# Changing a nanobody against a Streptomyces DUF4982 protein

The target is a DUF4982 domain-containing protein from Streptomyces, possibly a single domain of it.

Target sequence: MGPRHHFHLDARGHSVTVNVEGRRRGAVELLIDGKETGRADLRGRRPLLLCGELPTDPPVTVTVDVTLEPGAPRCVAVIDGAATPMPARPF

Starting nanobody, numbered sequentially: QVQLQESGGGLVQAGGSLRLSCAASGSSGKLLRWGWYRQAPGKEREQVAGIVGQTYTNYADSVKGRFTISRDNDTVYLQMNSLKPEDTAVYYCAALNVVRGGGVYNSEYWGQGTQVTVSS

Structure prediction before any mutation:
């Protein structure tokens, strides 16, 4: 049961993936190049900002903003101050 | 450390406009998600509009096409047009800081609120 959402974009030659899983006690996972670099609880379906780093030289911070309501979860990536929606992808 | 201050509320006739402002002080540049919320007496607080980064916006269905959120550095605005009596509420500005990954919750910062009253 529990809904799953998968968001992805490529940035600076690296993959950024956000997985949203579960209902009341679900989690958000941030993966860079397929490796989990961050995780947080969904607690009360409140919006969540979670950050990680792209392994560039020098490293660049990527921040993901996950909005759970209304409707299906949405995800926006912020890199160097620019916000880009992350398309949902099939599992 | 971060302080948010709303201004621009007041009494307005239905069909009129107001512009709310929210100024942040003490910010370190870590406030990447901002929102305007409202609460009418006896009702739950609801998000009216949000902005992520500098330009990515979202709106509640009840205000789409009438309200516009915008940002200029550490000041966020809500332009409210075609106001209706049901828009009467206390309006709050809120912002979230960014946290590193793993189990740490965002810090939420809230303003004191500004009253908007729309008469028929």

All structures and outcomes here are computed predictions, and no affinity has been measured.

## Mutant 1

Q: What does Leu32Tyr + Asn97Val + Gly103Leu + Tyr105Gln do to the starting design, our first reference? Binder Leu32 rests on target Thr63 and Tyr105 on target Arg43, while Asn97 and Gly103 graze target Leu49 and Arg39.

A: The predicted effect is negative. The mutant has no reliable placement on the target, so no contacts can explain the loss.

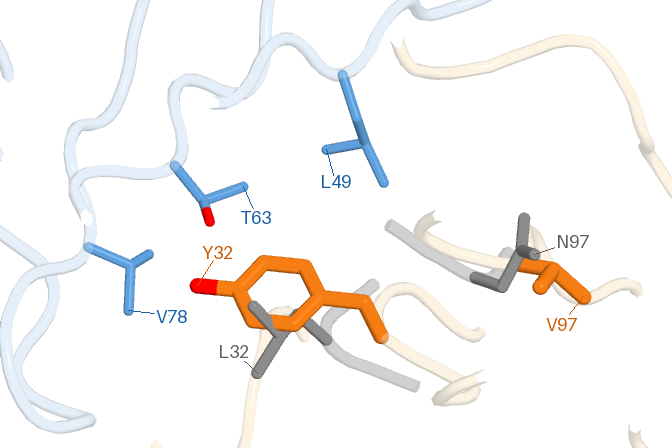
Leu32Tyr + Asn97Val near target Leu49, Thr63 and Val78, with old side chains gray, new ones orange and target residues blue. In every panel, a dashed line is a polar contact in that particular model; only those that persist from model to model count as bonds in the text.

## Mutant 2

Q: How does Leu32Met + Asn97Leu + Arg100Thr + Tyr105Phe fare? The original residues meet target Thr63, Leu49 (lightly), Cys51 and Arg43, respectively.

A: This too has a negative predicted effect, and its position on the target is uncertain. Both mutants replace the polar Asn97 with a hydrophobic residue, but neither isolates that change.

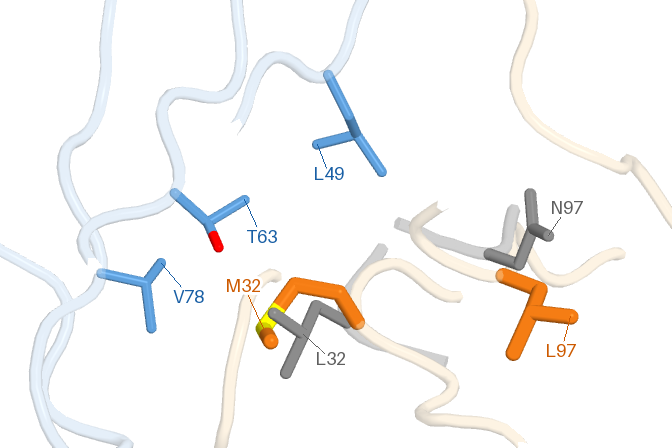
Leu32Met + Asn97Leu beside target Leu49, Thr63 and Val78.

## Mutant 3

Q: What follows from Leu96Phe + Gly102Tyr + Asn106Thr, all in the CDR3 loop? Leu96 and Asn106 lie against target Leu49, Asn106 also hydrogen-bonding to its backbone. Gly102 brushes target Gly38, Arg39 and Leu50.

A: The predicted effect is positive, and this becomes the reference. Phe96 lies against target Arg46 and Pro47, Thr106 makes only light contacts, and Tyr102 has no steady partner. Binder Val98 gains target Leu50, and Trp110 gains target Arg46. The broader ring at 96 may cover the target loop better, though the changes share the credit.

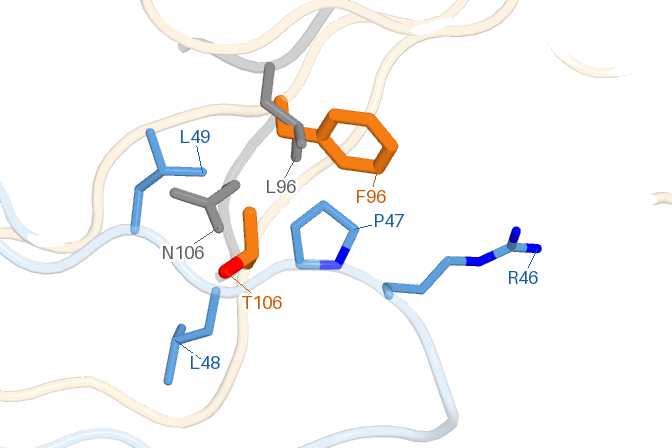
Asn106Thr + Leu96Phe with target Arg46, Pro47, Leu48 and Leu49.

## Mutant 4

Q: What about Leu31Val + Gln54Asn + Arg100Ser? Leu31 has no steady partner, Gln54 grazes target Gly81, and Arg100 leans on target Cys51.

A: The prediction is negative. Ser100 hardly reaches target Cys51, Val31 and Asn54 make no lasting contact, and binder Tyr56, Val98 and Trp110 each lose a partner. Serine probably lacks the packing surface of arginine's long stem.

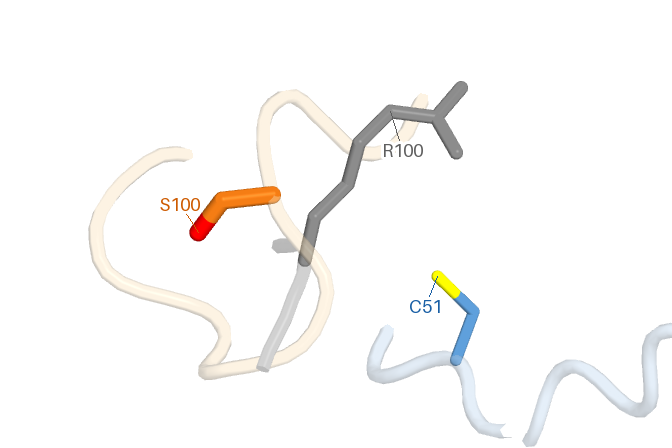
Arg100Ser next to target Cys51.

## Mutant 5

Q: How does Gln54Asn + Asn58Glu in CDR2 compare? Gln54 skims target Gly81, and Asn58 has no regular contact.

A: A positive predicted effect makes this the reference. Glu58 forms a salt bridge with target Arg74, while Asn54 still only skims target Gly81. Binder Thr106 gains target Arg43, although Tyr56 and Trp110 each lose a contact. The new charge pair is a plausible cause.

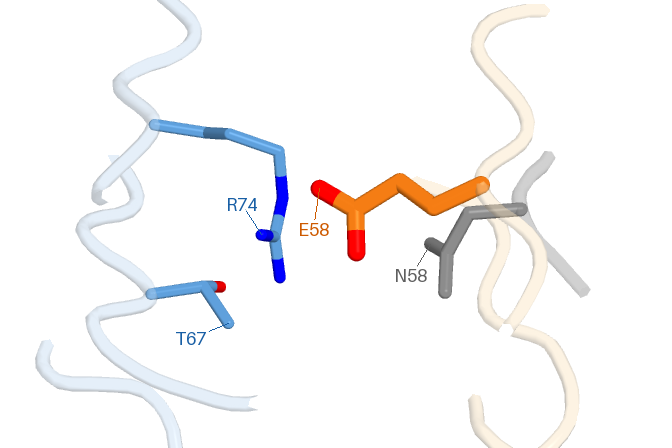
Asn58Glu with target Thr67 and Arg74.

## Mutant 6

Q: What comes of Leu31Val + Leu32Ser + Thr55Ser + Val98Pro? Leu31 has no steady partner, and Thr55 grazes target Ala83. Leu32 covers target Leu49, Thr63 and Val78, and Val98 covers target Leu49, Leu50 and Cys51.

A: The predicted effect is positive, so all four changes enter the reference. Pro98 keeps valine's partners and adds target Thr63, which Ser32 only brushes. Val31 and Ser55 make no steady contact. Binder Asn54 gains a backbone hydrogen bond to target Gly81, and Tyr56 regains target Ala83, but some contacts go, including the Glu58 salt bridge. Proline may stiffen CDR3 in a shape that fits the target strand.

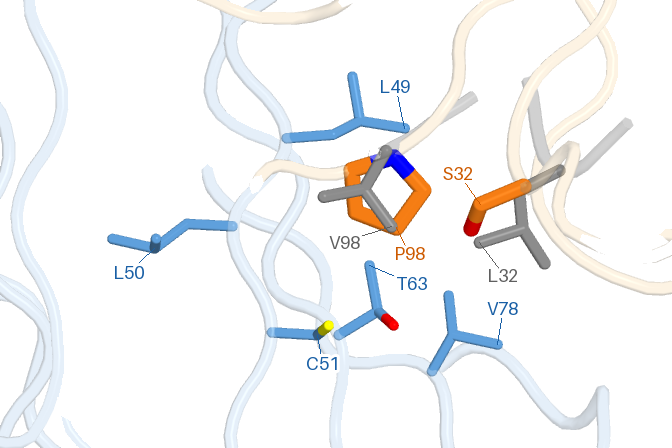
Val98Pro + Leu32Ser among target Leu49, Leu50, Cys51, Thr63 and Val78.

## Mutant 7

Q: What does Ser28Thr + Tyr56Leu do? Ser28 has no stable contact, while Tyr56 lies across target Val76, Ala83 and Pro85.

A: The predicted effect is neutral, and the reference stays. Thr28 finds no partner, and Leu56 keeps target Val76 and Ala83 but misses Pro85. Binder Glu44 gains a salt bridge to target Arg24. This nonpolar patch apparently accepts a hydrophobic side chain without a ring.

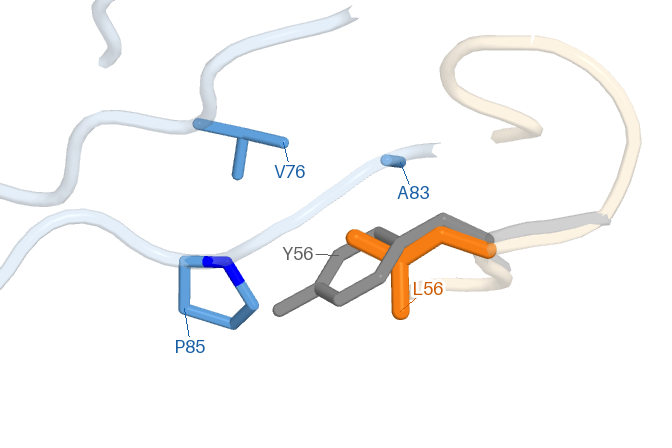
Tyr56Leu against target Val76, Ala83 and Pro85.

## Mutant 8

Q: How does Val52Pro + Arg100Gly + Tyr102Ala fare? Val52 touches target Asp65 and Val76, and Arg100 target Cys51. In the current reference, Tyr102 hydrogen-bonds to target Glu36 and lies along Thr37, Gly38 and Arg39.

A: The predicted effect is strongly negative. Pro52 keeps both partners, but Gly100 barely reaches target Cys51 and Ala102 has no steady contact. Binder Gly101 and Gly103 lose their backbone bonds to target Arg39. Removing two large side chains probably loosens the tip of CDR3.

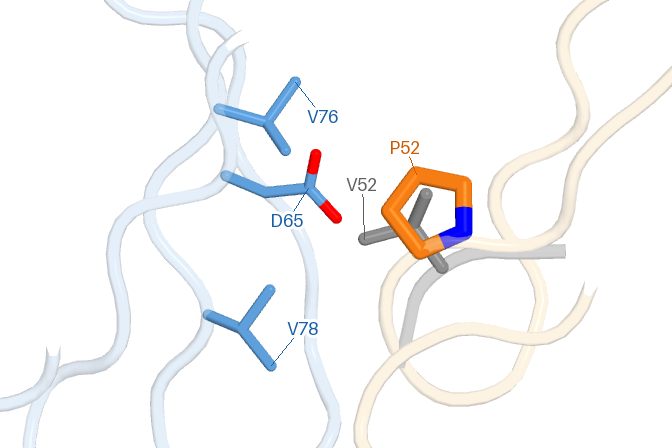
Val52Pro near target Asp65, Val76 and Val78.

## Mutant 9

Q: What about Tyr56Pro + Phe96His + Thr106Val + Glu108Asp? Tyr56 covers target Val76, Ala83 and Pro85, and Phe96 target Pro47 and Leu49. Thr106 now hydrogen-bonds to the target's Leu49 backbone, and Glu108 forms a salt bridge with target Arg46.

A: A large negative effect is predicted, with no dependable docking arrangement. Valine lacks threonine's hydrogen-bonding hydroxyl, and histidine is more polar than phenylalanine, but any of the four changes could contribute.

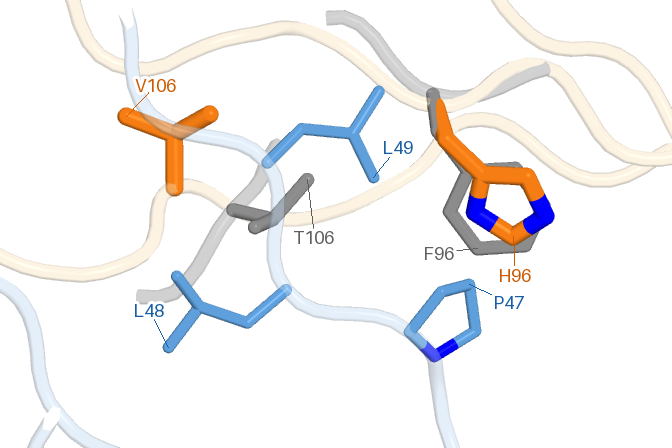
Thr106Val + Phe96His, overlaid on the reference pose, with target Pro47, Leu48 and Leu49.

## Mutant 10

Q: What follows from Phe96Ile + Val99Ile + Tyr102Met? Phe96 meets target Pro47 and Leu49, and Tyr102 target Glu36 through Arg39. Val99 touches target Ala40 and Leu50 and makes backbone hydrogen bonds with target Leu49 and Cys51.

A: The prediction is sharply negative. Ile96 keeps its partners, and Ile99 keeps its backbone bonds but loses target Ala40. Met102 covers the same stretch without the hydrogen bond to target Glu36, and binder Thr106 lets go of target Leu49. Hydrophobic contact alone seems insufficient, so shape and polar bonds may matter too.

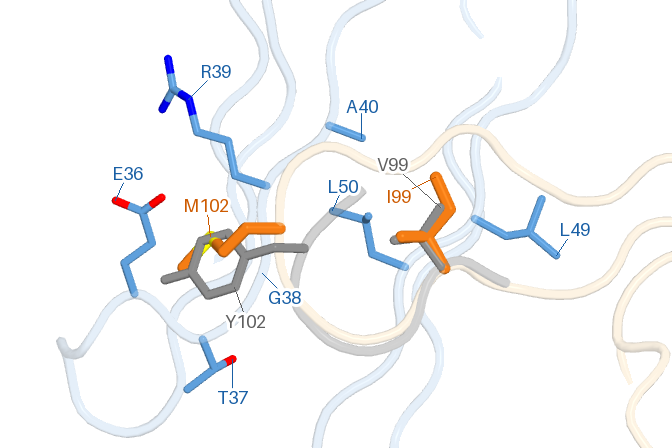
Tyr102Met + Val99Ile with target Glu36 through Ala40, Leu49 and Leu50.

## Mutant 11

Q: How does Lys30Ser + Val99Pro compare? Lys30 has no steady partner, while Val99 sits on target Ala40 and Leu50 and pairs its backbone with target Leu49 and Cys51.

A: Here the predicted effect is negative. Ser30 makes no lasting contact, and Pro99 keeps only target Leu50. Binder Arg100 and Gly101 also lose contacts. Proline has no backbone NH to donate, which likely disrupts pairing with the target strand.

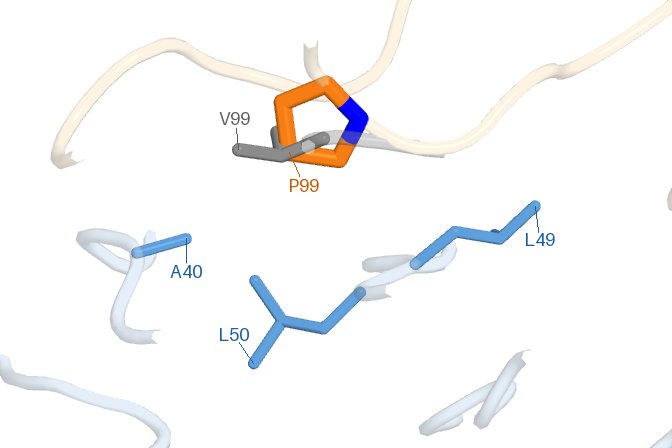
Val99Pro beside target Ala40, Leu49 and Leu50.

## Mutant 12

Q: What does Val52Ile + Tyr56Phe + Phe96Leu + Pro98Leu do? Val52 touches target Asp65 and Val76, and Tyr56 target Val76, Ala83 and Pro85. Phe96 meets target Pro47 and Leu49, and Pro98 target Leu49 through Cys51 and Thr63.

A: The predicted effect is negative and large. Ile52 and Phe56 keep their partners, but Leu96 loses target Pro47 and Leu98 loses target Thr63. Both backbone bonds of binder Val99 vanish, as does a salt bridge from binder Glu44 to target Arg45. The changes at 96 and 98 may shift CDR3 out of alignment.

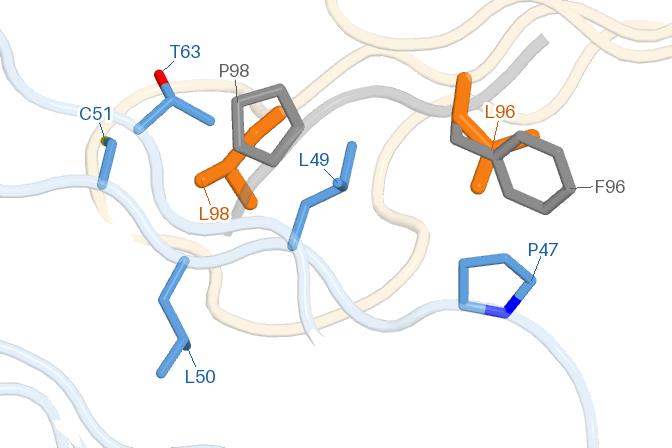
Pro98Leu + Phe96Leu with target Pro47, Leu49, Leu50, Cys51 and Thr63.

## Mutant 13

Q: What comes of Val52Ala + Arg100Asn + Gly103Gln? Val52 rests on target Asp65 and Val76, Arg100 rests on target Cys51, and Gly103 has a backbone bond to target Arg39.

A: The effect is predicted to be negative, even though binder Glu58 regains target Arg74. Asn100 still meets target Cys51, but Ala52 makes only glancing contacts and Gln103 loses the backbone bond. Alanine may be too small, and the loop may need glycine's flexibility at 103.

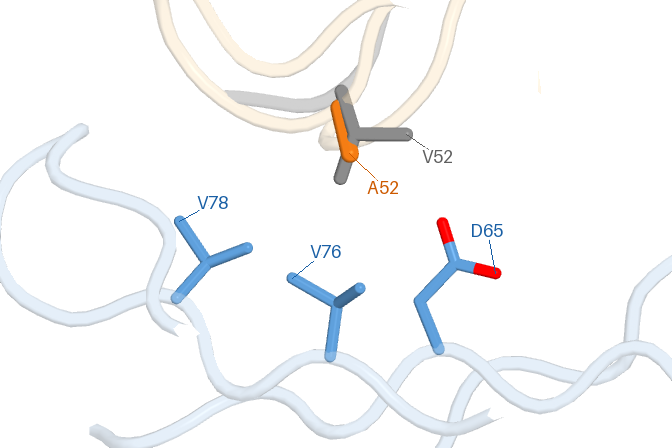
Val52Ala near target Asp65, Val76 and Val78.

## Mutant 14

Q: How does Arg33Phe + Tyr56Lys + Val104Gly fare? Arg33, in CDR1, lies against target Pro47 and forms a salt bridge with target Asp65. Tyr56 covers target Val76, Ala83 and Pro85, and Val104 has a backbone bond to target Asp41.

A: The predicted effect is heavily negative, and the model cannot place the binder with confidence. Phenylalanine cannot form the salt bridge, and lysine brings charge to a nonpolar patch, either of which could hurt.

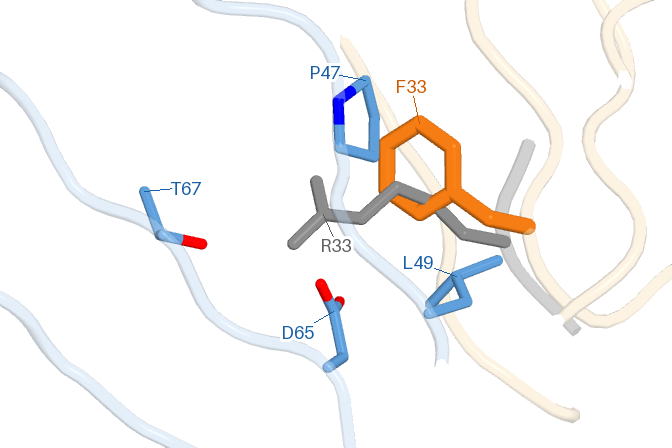
Arg33Phe with target Pro47, Leu49, Asp65 and Thr67.

## Mutant 15

Q: What about Ser32Gly + Tyr105Trp? Ser32 brushes target Leu49, Thr63 and Val78, and Tyr105 lies against target Arg43.

A: The prediction is essentially unchanged, so the reference stands. Gly32 grazes only target Leu49, while Trp105 keeps target Arg43 and adds Asp41. Target Leu49 gains binder Arg33 as a contact and loses Phe96. Either ring seems able to lie along the arginine.

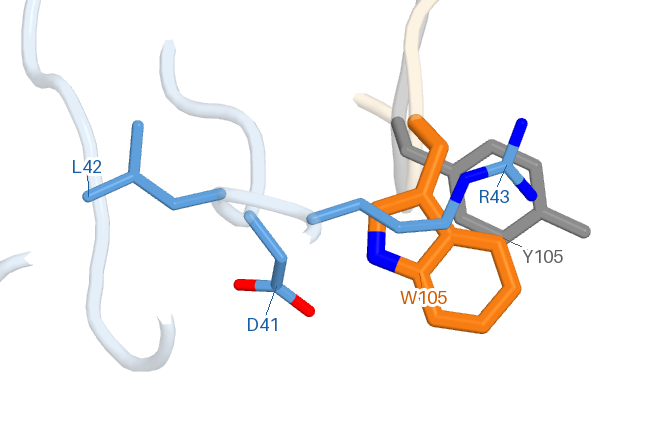
Tyr105Trp beside target Asp41, Leu42 and Arg43.

## Mutant 16

Q: What follows from Arg33Pro + Glu108Asp? Arg33 touches target Pro47 and pairs with target Asp65, while Glu108 pairs with target Arg46.

A: A strongly negative effect is predicted. Asp108 keeps its salt bridge, whereas Pro33 touches target Pro47, Leu49 and Asp65 without forming one. Binder Asn54 and Thr106 lose their hydrogen bonds, though Glu58 regains target Arg74. Losing the charge at 33 is the likelier cause.

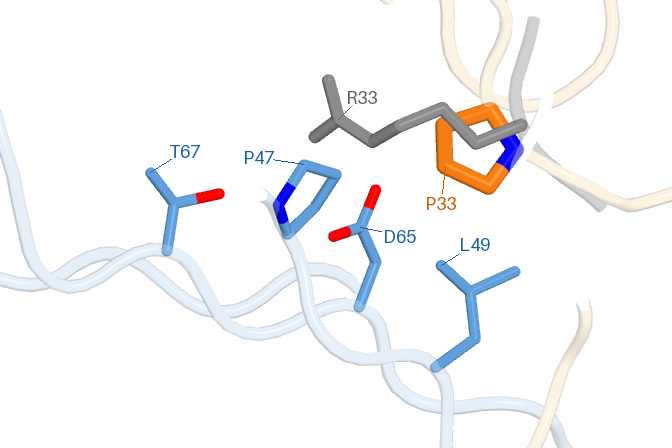
Arg33Pro among target Pro47, Leu49, Asp65 and Thr67.

## Mutant 17

Q: How does Arg33Tyr + Phe96Pro + Gly101Ala compare? Arg33 meets target Pro47 and Asp65, Phe96 meets target Pro47 and Leu49, and Gly101 makes backbone bonds with target Arg39 and Cys51.

A: The predicted effect is very negative, and no trustworthy pose emerges. Removing the charge at 33, removing the ring at 96 or crowding the loop at 101 could each be responsible.

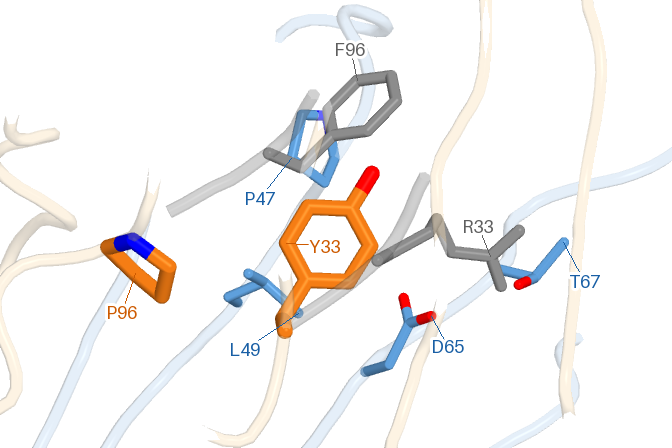
Arg33Tyr + Phe96Pro with target Pro47, Leu49, Asp65 and Thr67.

## What the predictions favor

The best design is mutant 6, which also carries the changes of mutants 3 and 5. Its predicted interface is confident and far better than that of the start.

Final sequence: QVQLQESGGGLVQAGGSLRLSCAASGSSGKVSRWGWYRQAPGKEREQVAGIVGNSYTEYADSVKGRFTISRDNDTVYLQMNSLKPEDTAVYYCAAFNPVRGYGVYTSEYWGQGTQVTVSS

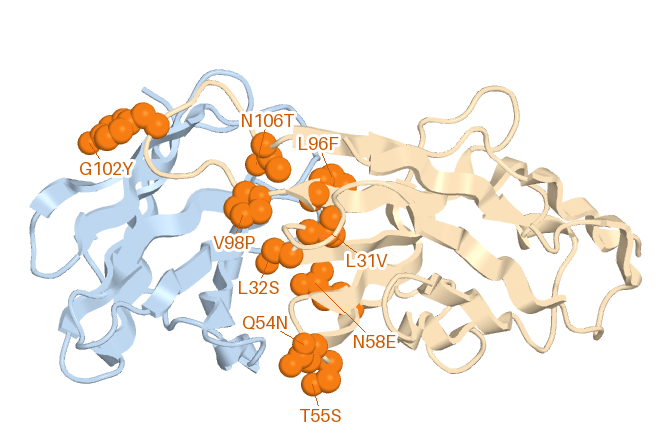
The whole final complex, with the target pale blue, the binder pale orange and side chains that differ from the start as orange spheres.

The predictions favor a CDR3 that pairs its backbone with two target stretches, Leu49 to Cys51 and Arg39 to Asp41, through binder Val99, Gly101, Gly103 and Val104. Around these they favor Phe96 over target Pro47 and Leu49, a rigid Pro98, a long Arg100 against target Cys51, and hydroxyls on Tyr102 and Thr106 for target Glu36 and the Leu49 backbone. Tyrosine or tryptophan at 105 suits target Arg43.

The charges are complementary: binder Arg33 faces target Asp65, Glu108 faces target Arg46, and Glu44 faces target Arg45. In CDR2, Val52 and a sizeable hydrophobic residue at 56 cover the area around target Val76.

Avoid removing the charge at 33, replacing Phe96, shortening Arg100 or Tyr102, putting proline at 99 and adding side chains at 101 or 103. These changes were only tried in combination, so their individual costs remain inferences.